Engineer: The target is the putative pre-16S rRNA nuclease from Mycoplasma genitalium: MKYILAIDFGLKKIGTAIANTLDKYPSAFHVFEVKNNFKTAVNNLFLRIKNDGYELEKIVIGFPKFHYYSDIQKAIKSFKQLLEKRFNLPIILVDESNTTSAVKDKLITMDLKHKDFKKAKDTLAAVLILERFFQNYH

The starting minibinder is: SMAPYRLVKRVAHLVVRIFRKQYKDGEITSKEMIAKLKKLISIIRDINEIDPNDAYQNLIDMAQDAIDEAQ

Predicted starting complex, target first:
């Protein structure tokens, strides 16, 4: 059974979600902290996927569409290259509109301190990236 | 559009579920649960102004039902 992994990239935290290619139902996976560099975070993600026994078909990353010169766009492109090298899989950028980004910012301002909220908050964007991929990208 | 609505729908259902559980478990008071759910409704209304969708009223009604249960 093959899976698709979605990544919500952040400079300090990388949220992830996973779905199998048959039912296409996204679920939260893990949050990976960026402590030293992105290469270490990519390797930790690879080892977790391997140890959990998932076989990936492709990886998708959320990409803010109108920020072509932003530091985050450059960081995403660098992270994509590290993923390509480590996984040897198709890495797909999923466009994120300014409207969707504004909505995400509103939702994140809610005070969600409980541990169940924290995991949900940090993985929610990745779940929604994967939902968007299944609806709009094939 | 459907993508922002689906995002808000998932968050709203999660938020209502978790605050109900915290109230049932004694971690928050009814007054605290009502305040948190009113903040959720305010955020949903702000989002409806950013990207209008008539379905947001269903999420507001769900959160209001939870408020009414706590009173």
């Amino acid at each position: 059974m093959k899976y698709i992994l979605a990544i919500d990239f952040g400079l300090k935290k990388i949220g992830t979600a996973i779905a199998n290619t048959l039912d296409k139902y996204p679920s939260a996976f893990h949050v990976f902290e960026v402590k030293n560099n992105f290469k270490t975070a990519v390797n930790n993600l690879f080892l977790r996927i391997k140890n959990d026994g998932y076989e990936l078909e492709k990886i998708v990353i959320g990409f803010p569409k109108f920020h072509y010169y932003s530091d985050i766009q450059k960081a995403i492109k660098s992270f994509k290259q590290l993923l390509e090298k480590r996984f040897n899989l198709p890495i797909i950028l999923v466009d994120e509109s300014n409207t969707t980004s504004a909505v995400k910012d509103k939702l994140i301002t809610m005070d969600l301190k409980h541990k169940d909220f924290k995991k949900a908050k940090d993985t929610l964007a990745a779940v929604l990236i994967l939902e968007r991929f299944f609806q709009n990208y094939h | 559009s459907m993508a922002p609505y689906r995002l808000v729908k998932r968050v709203a259902h999660l938020v209502v579920r978790i605050f109900r559980k915290q109230y049932k478990d004694g971690e928050i008071t009814s007054k605290e649960m009502i305040a948190k759910l009113k903040k959720l409704i305010s955020i949903i209304r702000d989002i409806n102004e950013i990207d209008p969708n008539d379905a947001y009223q269903n999420l507001i009604d769900m959160a209001q039902d939870a408020i009414d249960e706590a009173q």

Analyst: All structures and outcomes here are computed predictions about the interface, not measurements.

Engineer: Does the binder with V11R+L14F outperform the starting design?

Analyst: No, it is predicted to underperform. In the binder's first helix, V11 rests against target L107 and L14 against target A120. The variant cannot be placed reliably on the target, so contacts cannot explain the loss or separate the changes. The start remains the current lead.

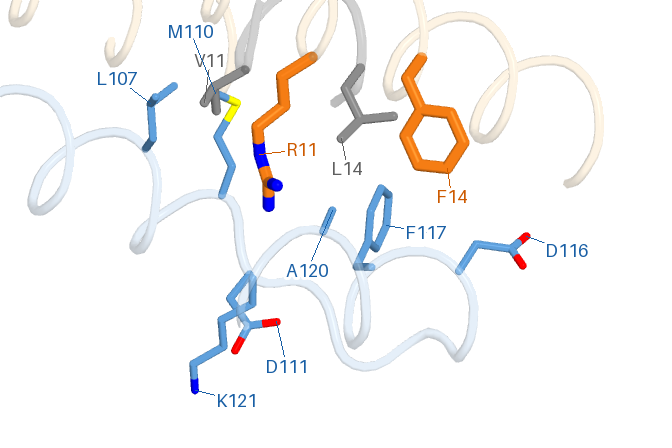
V11R+L14F near target L107, F117 and A120, with old side chains gray, new ones orange and target residues blue. Here and below, any dashes link polar atoms that lie close in one sampled model; the text goes by what most predictions agree on, which may be fewer bonds.

Engineer: How would P4I change the interaction with the target?

Analyst: It is expected to strengthen it, and this becomes the current lead. Position 4 touches target V103 either way, but binder A3, I18 and I50 gain contacts with target E131, L112 and A102, respectively. Replacing proline may let the first helix settle better.

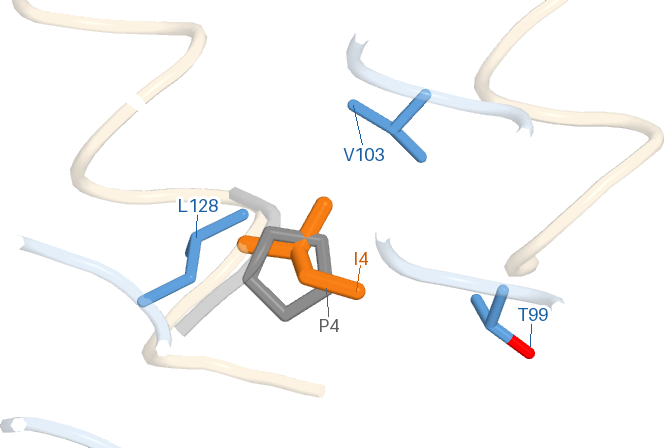
P4I near target T99, V103 and L128, with the old binder laid onto the new pose.

Engineer: What does L7Y do to affinity?

Analyst: It leaves predicted affinity about the same, so L7 stays. This first-helix leucine lies against target L124, V127 and L128. Tyrosine loses L128 but hydrogen-bonds to the target backbone at A120 and L124, perhaps an even trade.

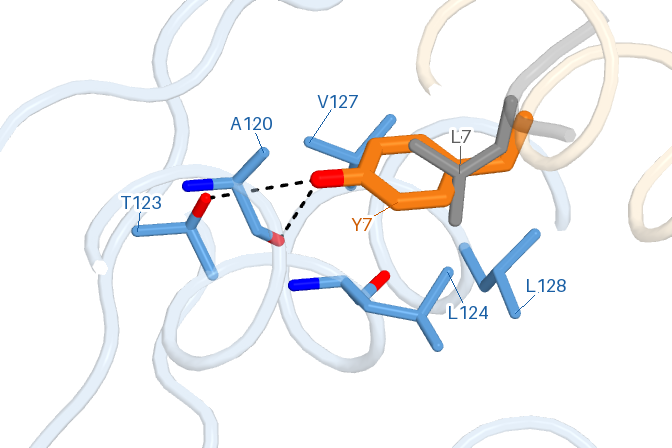
L7Y near target A120, L124, V127 and L128.

Engineer: Is I50L a gain, a loss or a wash?

Analyst: A predicted wash, so I50 stays. Both side chains reach from the second helix to target A102 and K106, as suits their similar size and hydrophobicity. New contacts elsewhere, with target T99 and Y25, bring no clear benefit.

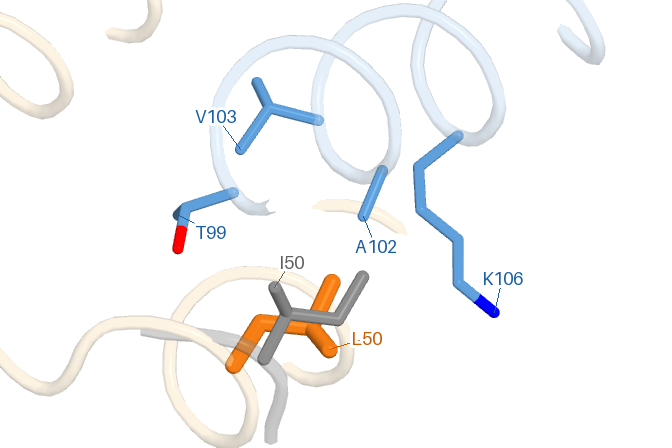
I50L near target A102 and K106.

Engineer: Is the binder worse than the current lead after A3R+R10Y?

Analyst: Yes, it is predicted to bind worse, and neither change is kept. In the first helix, R3 adds a salt bridge to target E131 and a contact with Q135. However, binder R10's hydrogen bond to the backbone of target P26 disappears, and tyrosine finds no stable partner. That loss may outweigh the new bridge, though neither change is isolated.

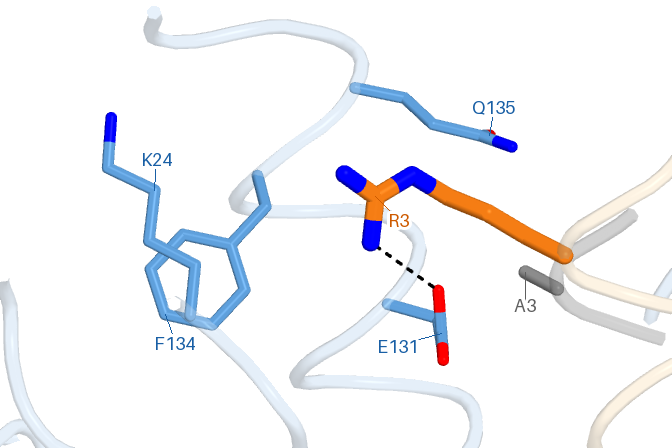
A3R near target E131 and Q135.

Engineer: Does A3S outperform the current lead?

Analyst: No, the predictions are alike, so A3 stays. Serine keeps alanine's contact with target E131 and adds hydrogen bonds to E131 and Q135. These may do little more than replace bonds to water.

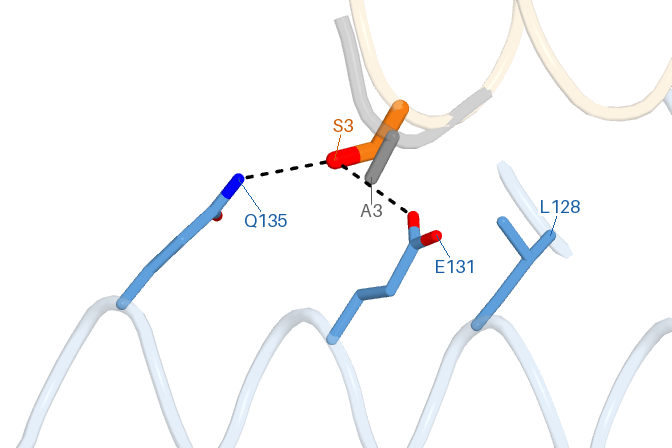
A3S near target L128, E131 and Q135.

Engineer: How would L14R+K39S change the interaction?

Analyst: It is expected to weaken it, so both are dropped. Binder L14 touches target D116, whereas arginine forms a salt bridge there and reaches F117. In the second helix, serine loses K39's glancing contact with target T109 and M110. Binder A3, L7 and R10 also lose contacts while others form, so the bridge may come at the cost of the wider fit.

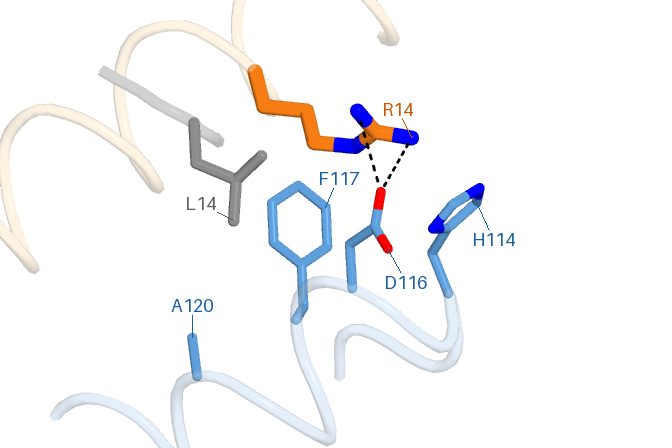
L14R near target D116 and F117.

Engineer: What does L7V+L14Q+I47L do to affinity?

Analyst: It reduces predicted affinity, and the current lead stands. Binder V7 keeps target L124 but loses V127 and L128, and Q14 only grazes target D116. In the second helix, L47 keeps target V103 and K106 but loses L107. Thinner hydrophobic packing is a plausible cause, with no single change identifiable as responsible.

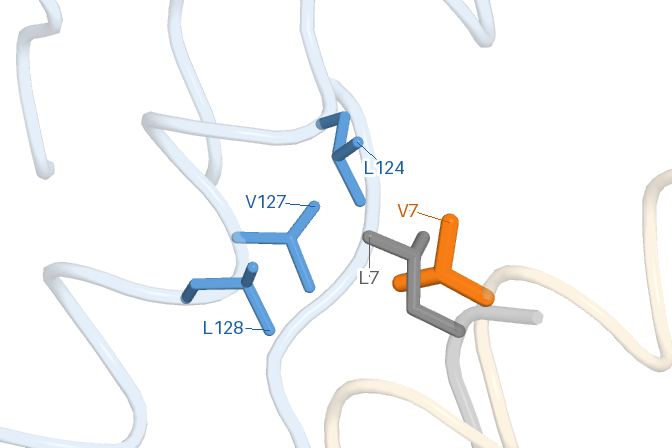
L7V near target L124, V127 and L128.

Engineer: Quick check on V11F: gain, loss or wash?

Analyst: A predicted gain, making this the current lead. Valine touches only target L107, while phenylalanine also reaches M110 and L112, so the larger side chain probably covers this hydrophobic patch better. Other contacts shift too: binder A3 gains target R132 and Q135, while binder I18 loses target L112.

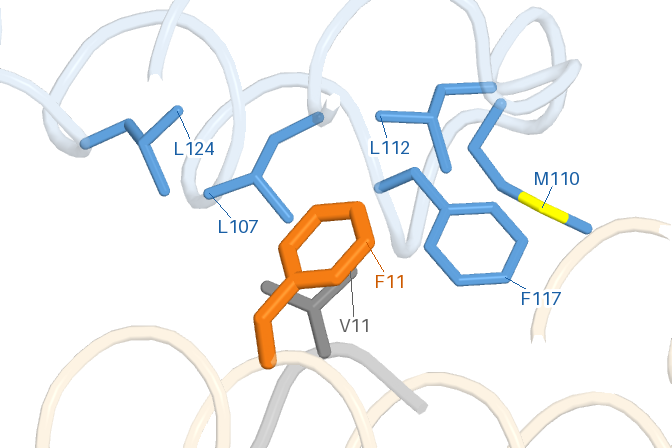
V11F near target L107, M110 and L112.

Engineer: Does R10K+L14I+E27S make it a worse binder?

Analyst: Yes, modelled binding is worse, and none is kept. Binder K10 retains the hydrogen bond to target P26 but loses arginine's contact with Y25. Position 14 still only brushes target F117 and A120, and binder loop position 27 has no lasting contact either way. Binder A3 also loses target R132 and Q135, suggesting a looser fit at that end of the helix.

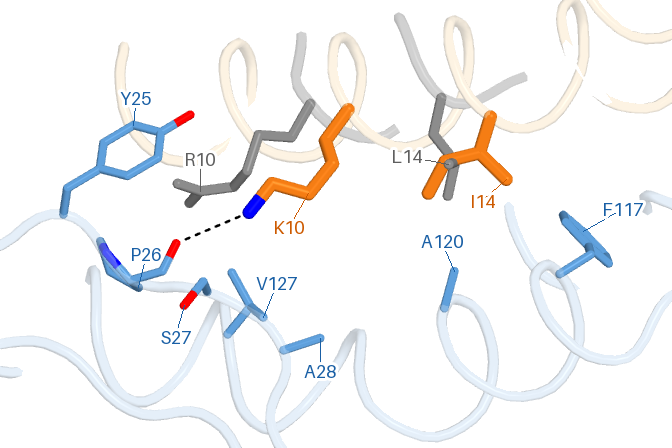
R10K+L14I near target Y25, P26, F117 and A120.

Engineer: Does I18V outperform the current lead?

Analyst: No, they are predicted to perform alike, so I18 stays. Late in the first helix, valine preserves the contact with target F117 and adds H114. A slightly smaller hydrophobic side chain seems sufficient.

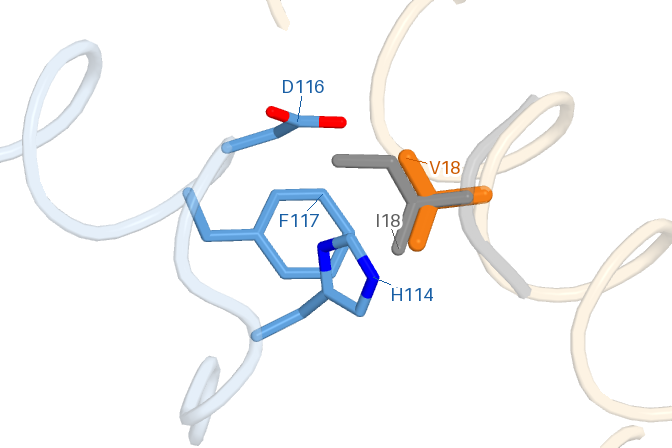
I18V near target H114 and F117.

Engineer: How would L7I+F11R+D51S change the interaction?

Analyst: It is expected to weaken it greatly, so all are dropped. Binder I7 loses target L107 and L124. R11 gives up target M110 and L112 for A120 and L124, with a hydrogen bond to A120's backbone. In a binder loop, S51 barely keeps D51's contact with target T99. A charge among hydrophobic residues may be costly, but the other changes could contribute.

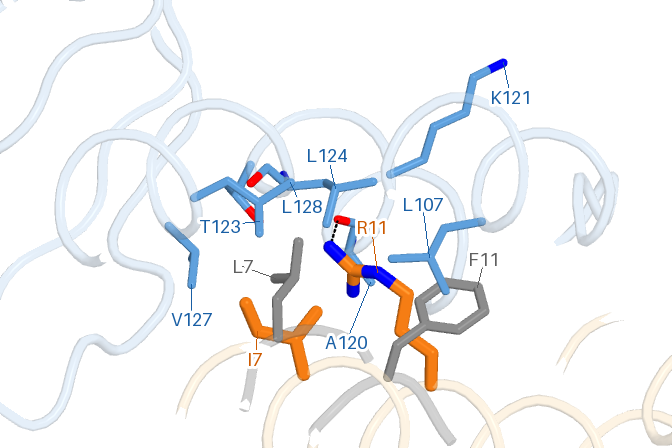
L7I+F11R near target L107, A120, L124, V127 and L128.

Engineer: What does K39E+D51E do to affinity?

Analyst: It raises predicted affinity, and both enter the current lead. Position 39 still touches target M110 and position 51 target T99, so their own contacts do not explain it. Elsewhere, binder K36 gains a hydrogen bond to the backbone of target D111, and binder R10 and I18 add packing against target P26 and L112, which may help.

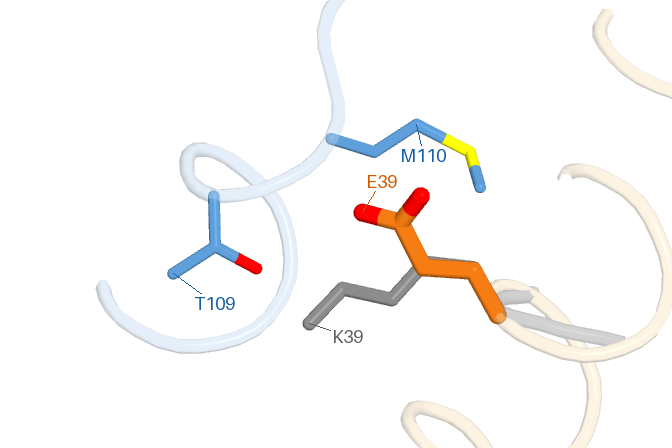
K39E near target T109 and M110.

Engineer: And F11M+F19L+E39K: gain, loss or wash?

Analyst: A computed gain, so this becomes the current lead. Binder M11 keeps target F117 and exchanges L107 and M110 for A120. In the first helix, L19 touches target L112 as phenylalanine does, and the restored K39 meets target T109 as well as M110. Flexible methionine may fit more easily, but the credit belongs to the combination.

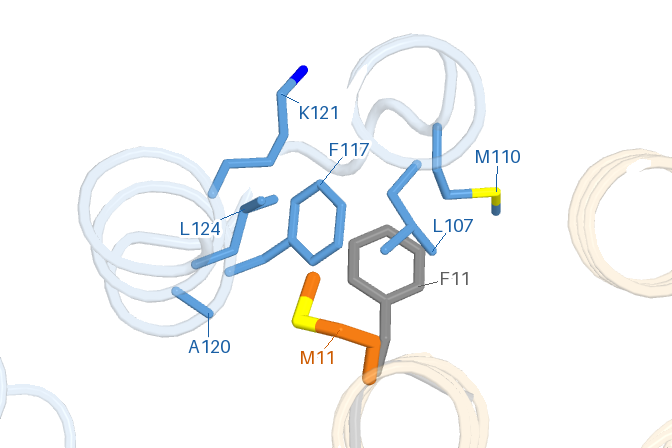
F11M near target L107, M110, F117 and A120.

Engineer: Is the binder worse after I18S?

Analyst: Yes, it is predicted to bind far worse, so I18 stays. Isoleucine nestles against target L112, H114 and F117, while serine holds none of them, and distant binder A3 loses contacts too. Serine is probably too small and polar for this patch.

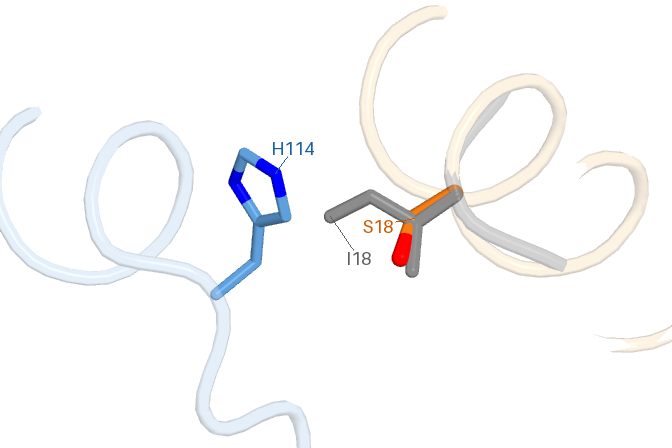
I18S near target H114, with the old binder laid onto the new pose.

Engineer: Does A3D outperform the current lead?

Analyst: No, it is predicted to underperform, so A3 stays. Aspartate still touches target E131 and R132, but the hydrogen bond from the binder's backbone to target Q135 is lost. Its negative charge may also repel E131.

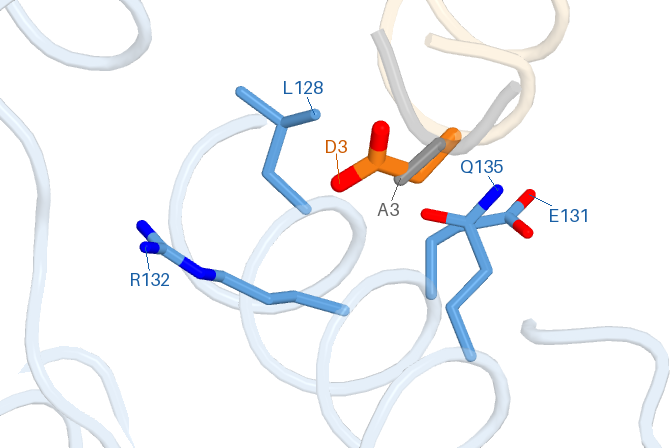
A3D near target E131, R132 and Q135.

Engineer: Which design is best overall?

Analyst: The one carrying P4I+V11M+F19L+D51E, which has a confidently modelled interface and is predicted to bind far better than the start: SMAIYRLVKRMAHLVVRILRKQYKDGEITSKEMIAKLKKLISIIRDINEIEPNDAYQNLIDMAQDAIDEAQ

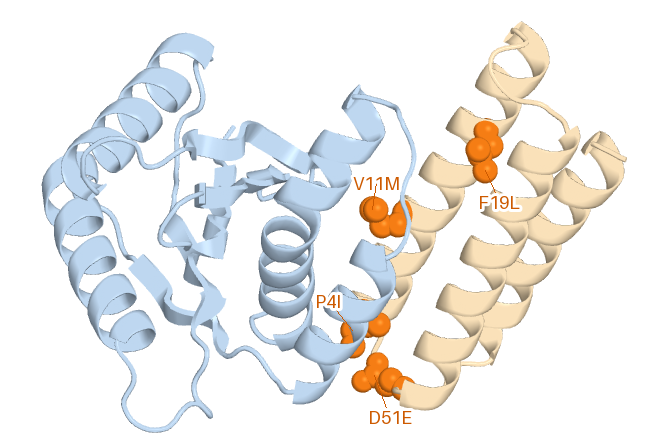
The whole final complex, with the target pale blue, the binder pale orange and side chains that differ from the start as orange spheres.

Engineer: What does this target want from a binder?

Analyst: The predictions favor a hydrophobic face spread over two helices. On the first, I4 meets target V103, and L7 meets target L107, L124, V127 and L128. Binder M11, L14, V15, I18 and L19 cover the patch around target L112 and F117. Position 11 favors a large nonpolar side chain, and position 18 accepts isoleucine or valine. On the second helix, L40, I43, I47 and I50 cover the target from A102 to M110.

Polar contacts line the edges. Binder R6 and R10 form salt bridges with target E131, and binder D46 with target K106. Binder R10, Q22 and K36 hydrogen-bond to the target's backbone, and position 3 suits alanine or serine.

The clearest things to avoid are serine at 18 and aspartate at 3. Designs with arginine at 11, or with R10 or L14 replaced, also have weaker predicted binding, though always alongside other changes. An extra hydrogen bond or salt bridge does not reliably improve the prediction, particularly when existing packing is lost.